The target was a translation elongation factor-like protein from unclassified Elusimicrobiota.

Target sequence: MTTKKDKNDANKKAGKPAGDLPRTPIADITPEQQIVGATFLGKVSHYFSHLHVFGVPLEAPLAVGDTIRVKGHTTDLTQKVEHMQVDHLSVQSAAPGETAAVQVADKVRPGDAVYKV

Starting nanobody (VHH), numbered sequentially along the chain: QVQLQESGGGLVQAGGSLRLSCAASGSISSTRPRGWYRQAPGKEREFVAGIGRRGSTHYADSVKGRFTISRDNAKNTVYLQMNSLKPEDTAVYYCAVILFWYTTPDGRPYYEVDYWGQGTQVTVSS

Folding the sequences together gives this model.
């Protein structure tokens, strides 16, 4: 079984309402990953090629029917969100602080930036 | 450092009940998905029950209707109520923090565990 160290989130310790502080400052997104005018959703945390699914801890809302763009060093794909899950449940929308599992047409990599366009 | 400590295991007669507890410590959010797994001697560790961030639950077919997963976010603790126990439920039960949890289009669960507990023995005698 794979074991992975937990990443600390300063907002968890403070107990503050969701959305008070950005989780991923814009300065941590490389210039080639930035998309002007689009809503940043988060960075790809995992990609499961045999499932054609990636996970993204959301920093902004996402819904079925939204169009997303995934950008990284080798990645630039745009697609509609046809289906997504939160913790194995098919959902029509997901909120900041949740990790969405999104079906994807092509390979993405951990660390790729995900935008709503 | 995350630590998971199971308790509540033991010896019970078939048809009986046990309640397992798993307290999490360290810097882990109490709302992260949790699961119970079990491993009988000579067998692979298998999923038993899971509870998601929104409180959704899922159970292995072999325990559905008999086991109930729940949690107390204030205590950062997850529970497994096991009723109508059978000898085939005999196993070491492990608490887990689930990293990724997804249901394939054909209905099969897929999950990846972030942290495991040390396990607690449950023995069901005939």
């Amino acid at each position: 079984m794979t074991t992975k160290k937990d990443k600390n989130d300063a907002n968890k310790k403070a107990g503050k309402p969701a959305g008070d502080l950005p989780r991923t400052p814009i300065a941590d997104i490389t210039p080639e990953q930035q998309i002007v005018g689009a809503t940043f959703l988060g960075k790809v945390s995992h990609y499961f090629s045999h499932l054609h699914v990636f996970g993204v801890p959301l920093e902004a809302p996402l819904a079925v029917g939204d169009t997303i763009r995934v950008k990284g060093h080798t990645t630039d794909l745009t697609q509609k969100v046809e289906h997504m899950q939160v913790d194995h449940l098919s959902v029509q929308s997901a909120a900041p602080g949740e990790t969405a599992a999104v079906q994807v047409a092509d390979k993405v990599r951990p660390g790729d930036a995900v935008y709503k366009v | 450092q995350v630590q998971l400590q199971e308790s509540g295991g033991g010896l019970v007669q078939a048809g009986g009940s046990l309640r397992l507890s798993c307290a999490a410590s360290g810097s882990i959010s109490s709302t992260r998905p949790r699961g119970w797994y079990r491993q009988a001697p000579g067998k692979e560790r298998e999923f038993v029950a899971g509870i998601g961030r929104r409180g959704s639950t899922h159970y292995a077919d072999s325990v559905k209707g008999r086991f109930t997963i729940s949690r107390d976010n204030a205590k950062n603790t997850v529970y497994l109520q096991m009723n109508s126990l059978k000898p085939e439920d005999t196993a070491v039960y492990y608490c887990a923090v689930i990293l990724f949890w997804y249901t394939t289009p054909d209905g099969r669960p897929y999950y990846e565990v972030d942290y495991w507990g040390q396990g607690t023995q449950v023995t069901v005698s005939s």

All structures and mutation effects were computed predictions, and none was measured experimentally.

The first candidate carried R53T in CDR2, where Arg53 had made a backbone hydrogen bond to target Asp87 and rested against target Glu98. In simulations of the complex, the variant was predicted to bind more favorably than the starting nanobody, and it became the parent sequence. Thr53 kept those contacts and added a side-chain hydrogen bond to Asp87, while a shift in pose brought binder Phe100 against target Val53. A short side chain with a hydroxyl probably suited the nearby carboxylate.

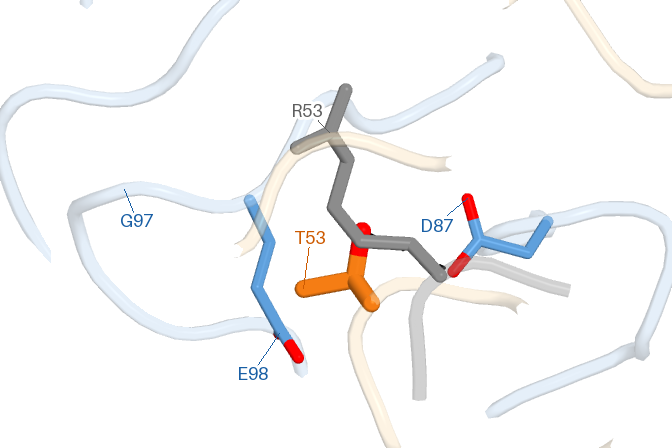
R53T beside target Asp87 and Glu98, with the old side chain in gray, the new one in orange and target residues in blue. These views use one predicted model apiece and draw its polar contacts as dashes; the text counts only contacts that most of the models share.

Y102D replaced a CDR3 tyrosine that lay against target Leu51, Val53, Gln85 and Ala101. The predicted call was a large reduction in binding, so the parent sequence stayed. The variant could not be placed on the target with confidence, leaving its contacts unknown. A small, charged side chain was probably a poor substitute for a ring on this mostly nonpolar patch.

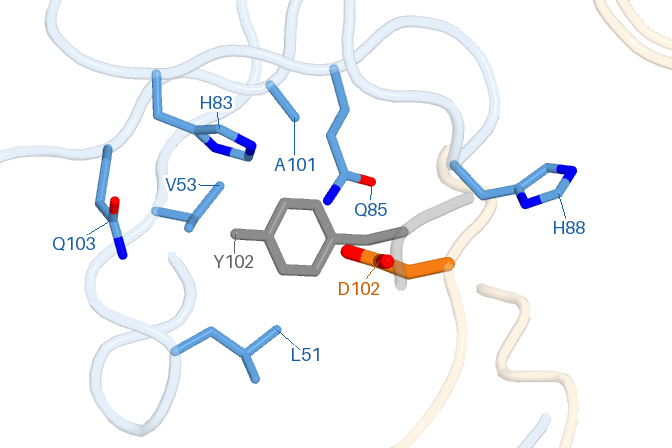
Y102D laid onto the earlier design's pose, near target Leu51, Val53, Gln85 and Ala101.

D114H changed a CDR3 aspartate that only grazed target Lys5 and Lys7. With this mutation, the binder was expected to engage the target about as before, and it was not carried forward. The pose moved and His114 found no lasting contact, which suggested that the position contributed little to the interface.

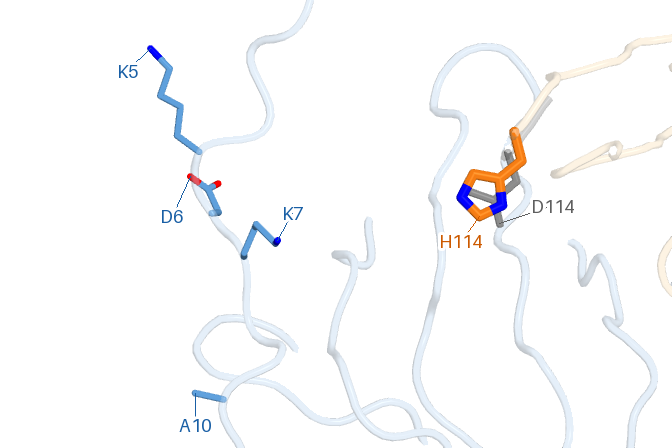
D114H with target Lys5, Asp6, Lys7 and Ala10.

Y102W put a larger ring in place of binder Tyr102, which touched target Leu51, Val53, Gln85 and Ala101. The prediction marked it as probably a worse binder, and tyrosine was retained. Trp102 kept these neighbors and also reached target His83, while binder Arg54 gained a backbone hydrogen bond to target Asp87 in a shifted pose. The added contacts did not explain the decline, though the bulkier indole may have fitted less comfortably.

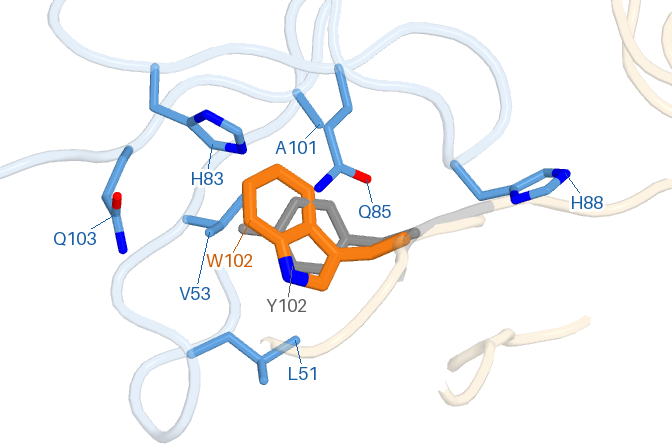
Y102W among target Leu51, Val53, His83, Gln85 and Ala101.

E112A shortened a CDR3 glutamate that leaned on target Phe48. Here, modelled binding got better, and the mutation joined R53T in the parent sequence. Ala112 sat against target His46, and as the pose adjusted, binder Phe100 left target Val53 and picked up His46, Phe54 and Thr99. Binder Thr53 lost its side-chain hydrogen bond to target Asp87, and binder Leu99 lost touch with His46. Removing a carboxylate from beside an aromatic ring may have lowered the cost of shedding water and let the loop settle.

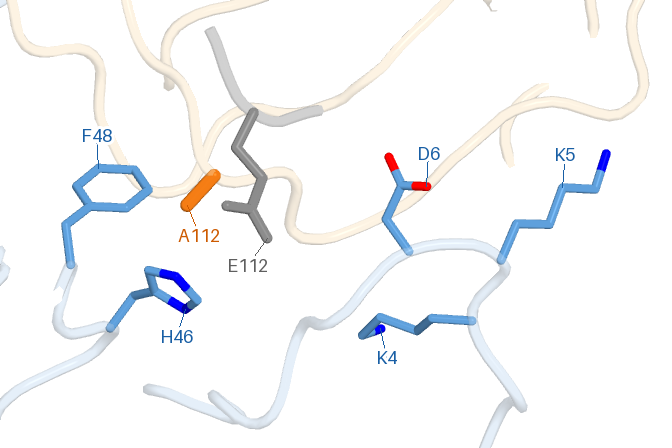
E112A near target His46 and Phe48.

F100L altered the CDR3 phenylalanine that now spanned target His46, Phe48, Phe54, Gly55, Thr99 and Ala101, all in strands. The mutation boosted predicted affinity and was added to the parent sequence. Leu100 held on to His46, Phe48, Gly55 and Ala101. In the shifted pose, binder Thr53 recovered its hydrogen bond to target Asp87, binder Pro33 met the same aspartate and binder Leu99 reached target Ser45, although binder His58 left target His88. The smaller hydrophobic side chain may have allowed better seating elsewhere.

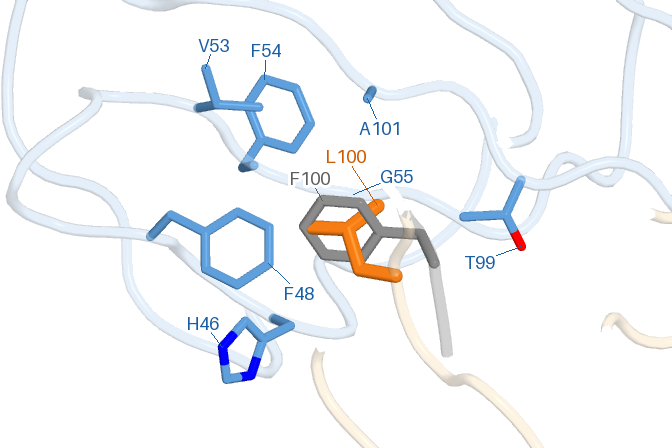
F100L over target His46, Phe48, Phe54, Gly55, Thr99 and Ala101.

R54Y replaced the CDR2 arginine that formed a salt bridge with target Glu98 and a hydrogen bond to the backbone of target Ser93. The variant was predicted to bind far less favorably than the parent sequence and was dropped. Tyr54 lay against Glu98 and hydrogen-bonded to it, but the salt bridge and the Ser93 bond were gone, and binder Pro33 slipped off target Asp87 as the pose changed. A neutral hydroxyl apparently could not stand in for a long, positively charged side chain.

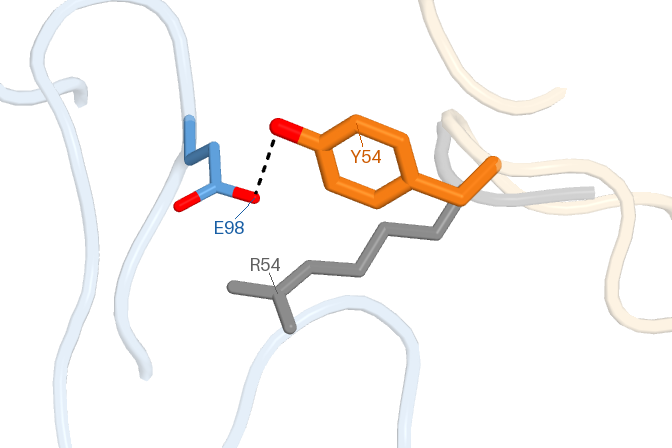
R54Y beside target Glu98, with the old binder laid onto the new pose.

Y110M exchanged a CDR3 tyrosine that covered target Phe48 and the target's helical His50 and Leu51. The predicted call was essentially no change in binding, and the parent sequence stood. Met110 kept Phe48 and Leu51 but not His50, and a shift brought binder Tyr102 against target Ala101. A flexible nonpolar chain seemed to cover this surface about as well as a ring.

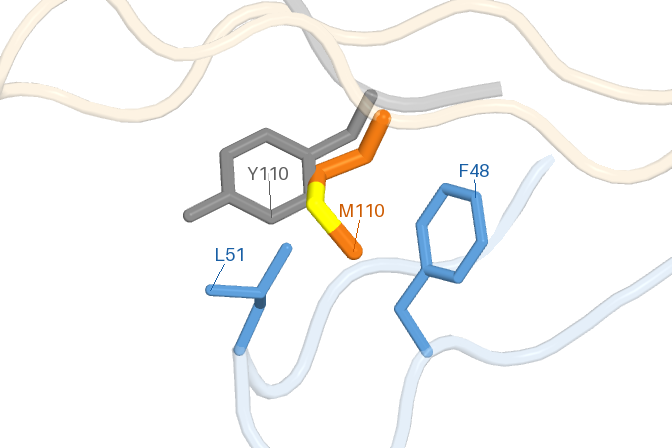
Y110M with target Phe48 and Leu51, with the old binder laid onto the new pose.

Y102N placed an amide at binder Tyr102, whose target neighbors by then were Phe48, Leu51, Val53 and Gln85. This candidate was predicted to bind much less readily and was set aside. Asn102 still touched Gln85 and hydrogen-bonded to the backbone of target His88, but it gave up the hydrophobic neighbors. The pose also rearranged: among other changes, binder Leu99 and Leu100 met target Thr99, and binder Pro33 left target Asp87. As with aspartate, the likely cost was the loss of nonpolar cover, even without an added charge.

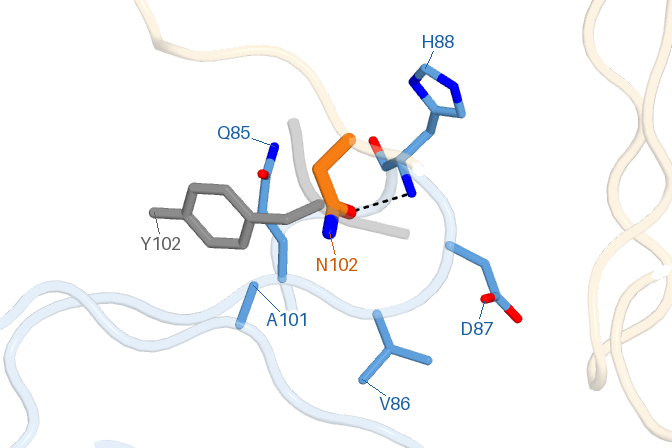
Y102N near target Gln85, Asp87 and His88, with the old binder laid onto the new pose.

T104I changed a CDR3 threonine resting on target Leu51. The computed verdict was a probably neutral change, so threonine remained. Ile104 rested on the same leucine, and binder Tyr102 gained contact with target Ala101. Threonine may already have supplied all the useful packing at this spot.

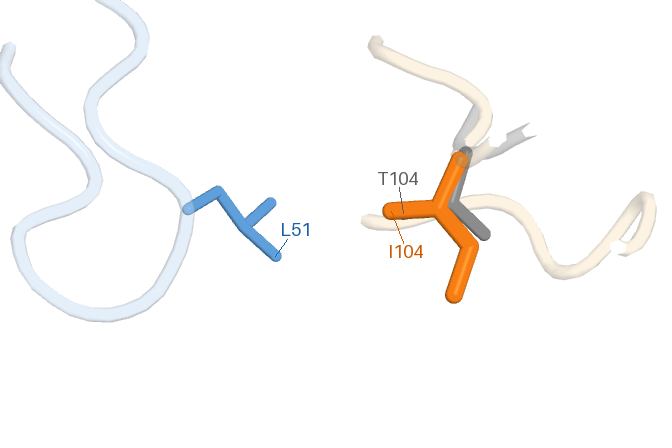
T104I next to target Leu51.

Y111F removed the hydroxyl from a CDR3 tyrosine that only brushed target Phe48. For this candidate, predicted binding improved, and the mutation entered the parent sequence. Phe111 was just as marginally in touch with Phe48, and no contact changed elsewhere, so the contacts offered no explanation for the gain.

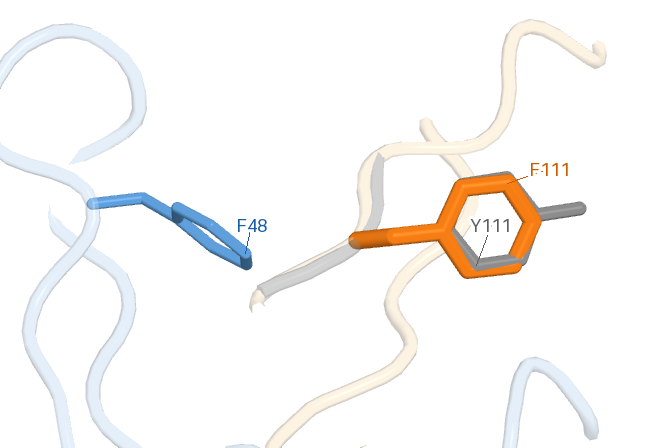
Y111F next to target Phe48.

G52R introduced a long side chain at a CDR2 glycine that scarcely reached target Asp87. The mutation left computed affinity about where it was and was not kept. Arg52 lay along target Asp87, His88 and Leu89, hydrogen-bonding to the Asp87 backbone and to His88, and binder Thr103 also gained a hydrogen bond to His88. The cost of ordering and partly desolvating an arginine may have canceled the benefit of these contacts.

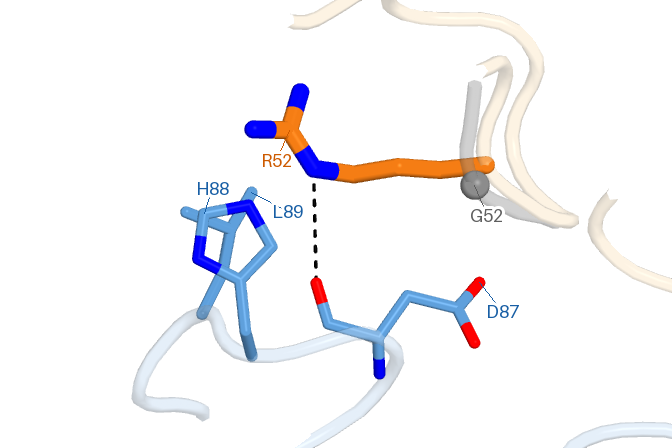
G52R alongside target Asp87, His88 and Leu89.

Y110F took the hydroxyl off binder Tyr110, which contacted target Phe48, His50 and Leu51. From simulations, the variant was expected to bind about as favorably as the parent sequence, which was left unchanged. Like methionine, Phe110 retained Phe48 and Leu51 and let go of His50, suggesting that neither the hydroxyl nor the His50 contact mattered much.

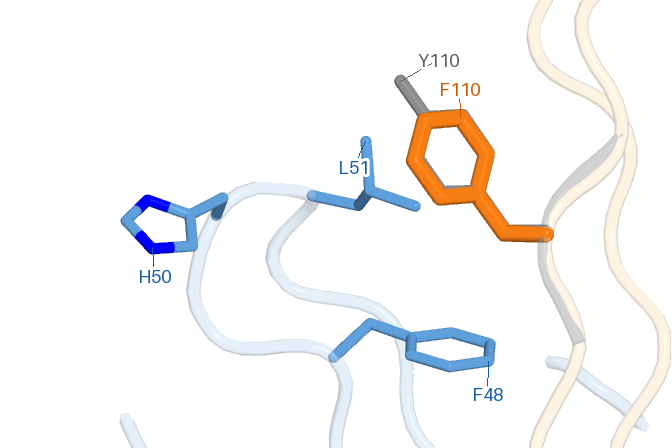
Y110F with target Phe48, His50 and Leu51.

R54T put a short polar residue at binder Arg54, the partner of target Glu98 and the target's Ser93 backbone. The prediction was sharply reduced binding, and arginine stayed. Thr54 made only glancing contact with target Asp87 and Glu98, the pose moved, and binder Pro33 again lost Asp87. Together with R54Y, this pointed to a need for arginine's charge, its reach or both.

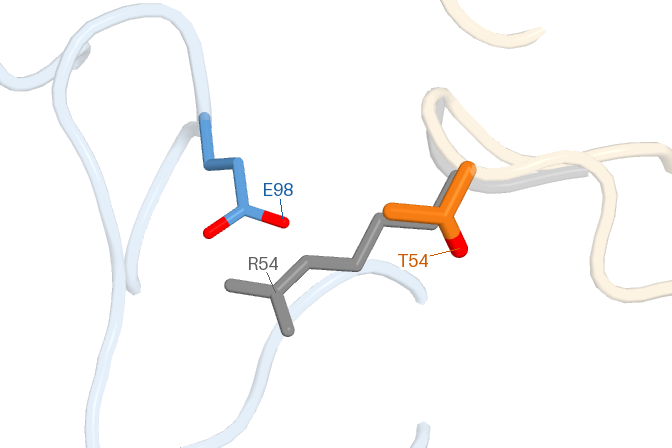
R54T beside target Glu98, with the old binder laid onto the new pose.

W101Y reduced the ring size of a CDR3 tryptophan that lay on target Asp87 and His88 and shared a backbone-to-backbone hydrogen bond with His88. The binder was now expected to bind less readily, and the mutation was discarded. Tyr101 still touched both residues but lacked the backbone bond. In the altered pose, target Asp87 lost its contact with binder Pro33 and its bond to the side chain of binder Thr53. Meanwhile, binder Arg54 gained contacts with target Val86 and Asp87, and binder Thr103 hydrogen-bonded to His88. The larger indole may have held CDR3 in better register with this target loop.

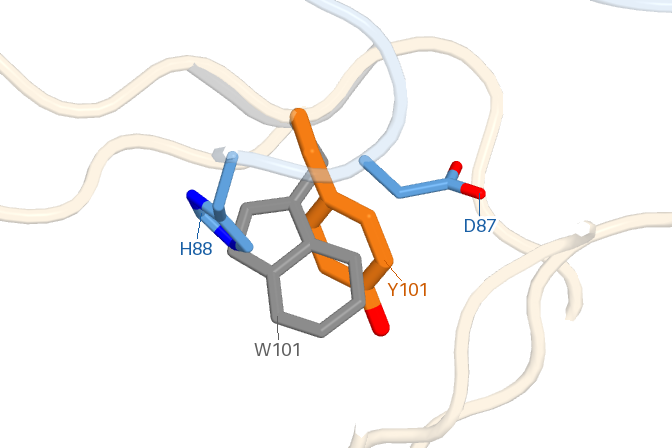
W101Y against target Asp87 and His88.

The best design overall combined R53T, F100L, Y111F and E112A. It was predicted to bind far better than the starting nanobody, and its interface was modelled with confidence.

Final sequence: QVQLQESGGGLVQAGGSLRLSCAASGSISSTRPRGWYRQAPGKEREFVAGIGTRGSTHYADSVKGRFTISRDNAKNTVYLQMNSLKPEDTAVYYCAVILLWYTTPDGRPYFAVDYWGQGTQVTVSS

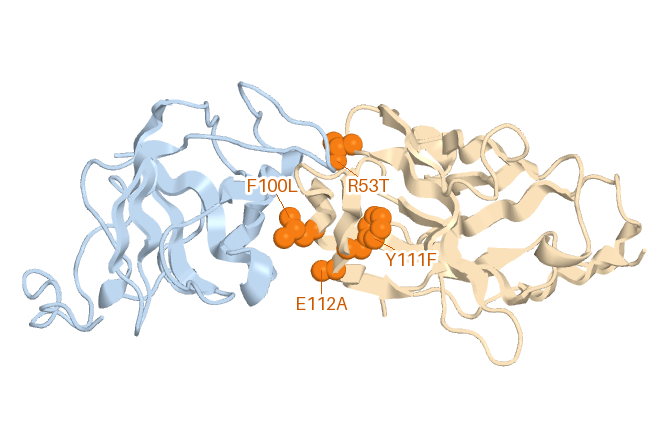
The whole final complex, with the target in pale blue, the binder in pale orange and the side chains that differ from the start as orange spheres.

Overall, the predictions favored a binder that met the target's Gln85 to Glu98 stretch with polar bonds and covered the surface around target Phe48, Leu51 and Val53 with nonpolar side chains. On the polar side, they favored binder Arg54 for the salt bridge to target Glu98, a small hydrogen-bond donor such as binder Thr53 for target Asp87, and binder Trp101 against target Asp87 and His88. On the nonpolar side, they favored tyrosine at binder position 102, leucine over phenylalanine at 100, and small, uncharged alanine over glutamate at 112. Binder Phe111 was also preferred, for no visible reason.

Binder position 110 tolerated other sizeable hydrophobic residues, and the mutations tried at 52, 104 and 114 made little predicted difference. The predictions most strongly disfavored replacing binder Arg54 with a neutral residue or putting a small polar one at 102, and they also went against tryptophan at 102 and tyrosine at 101. Extra contacts alone were an unreliable guide to better predicted binding.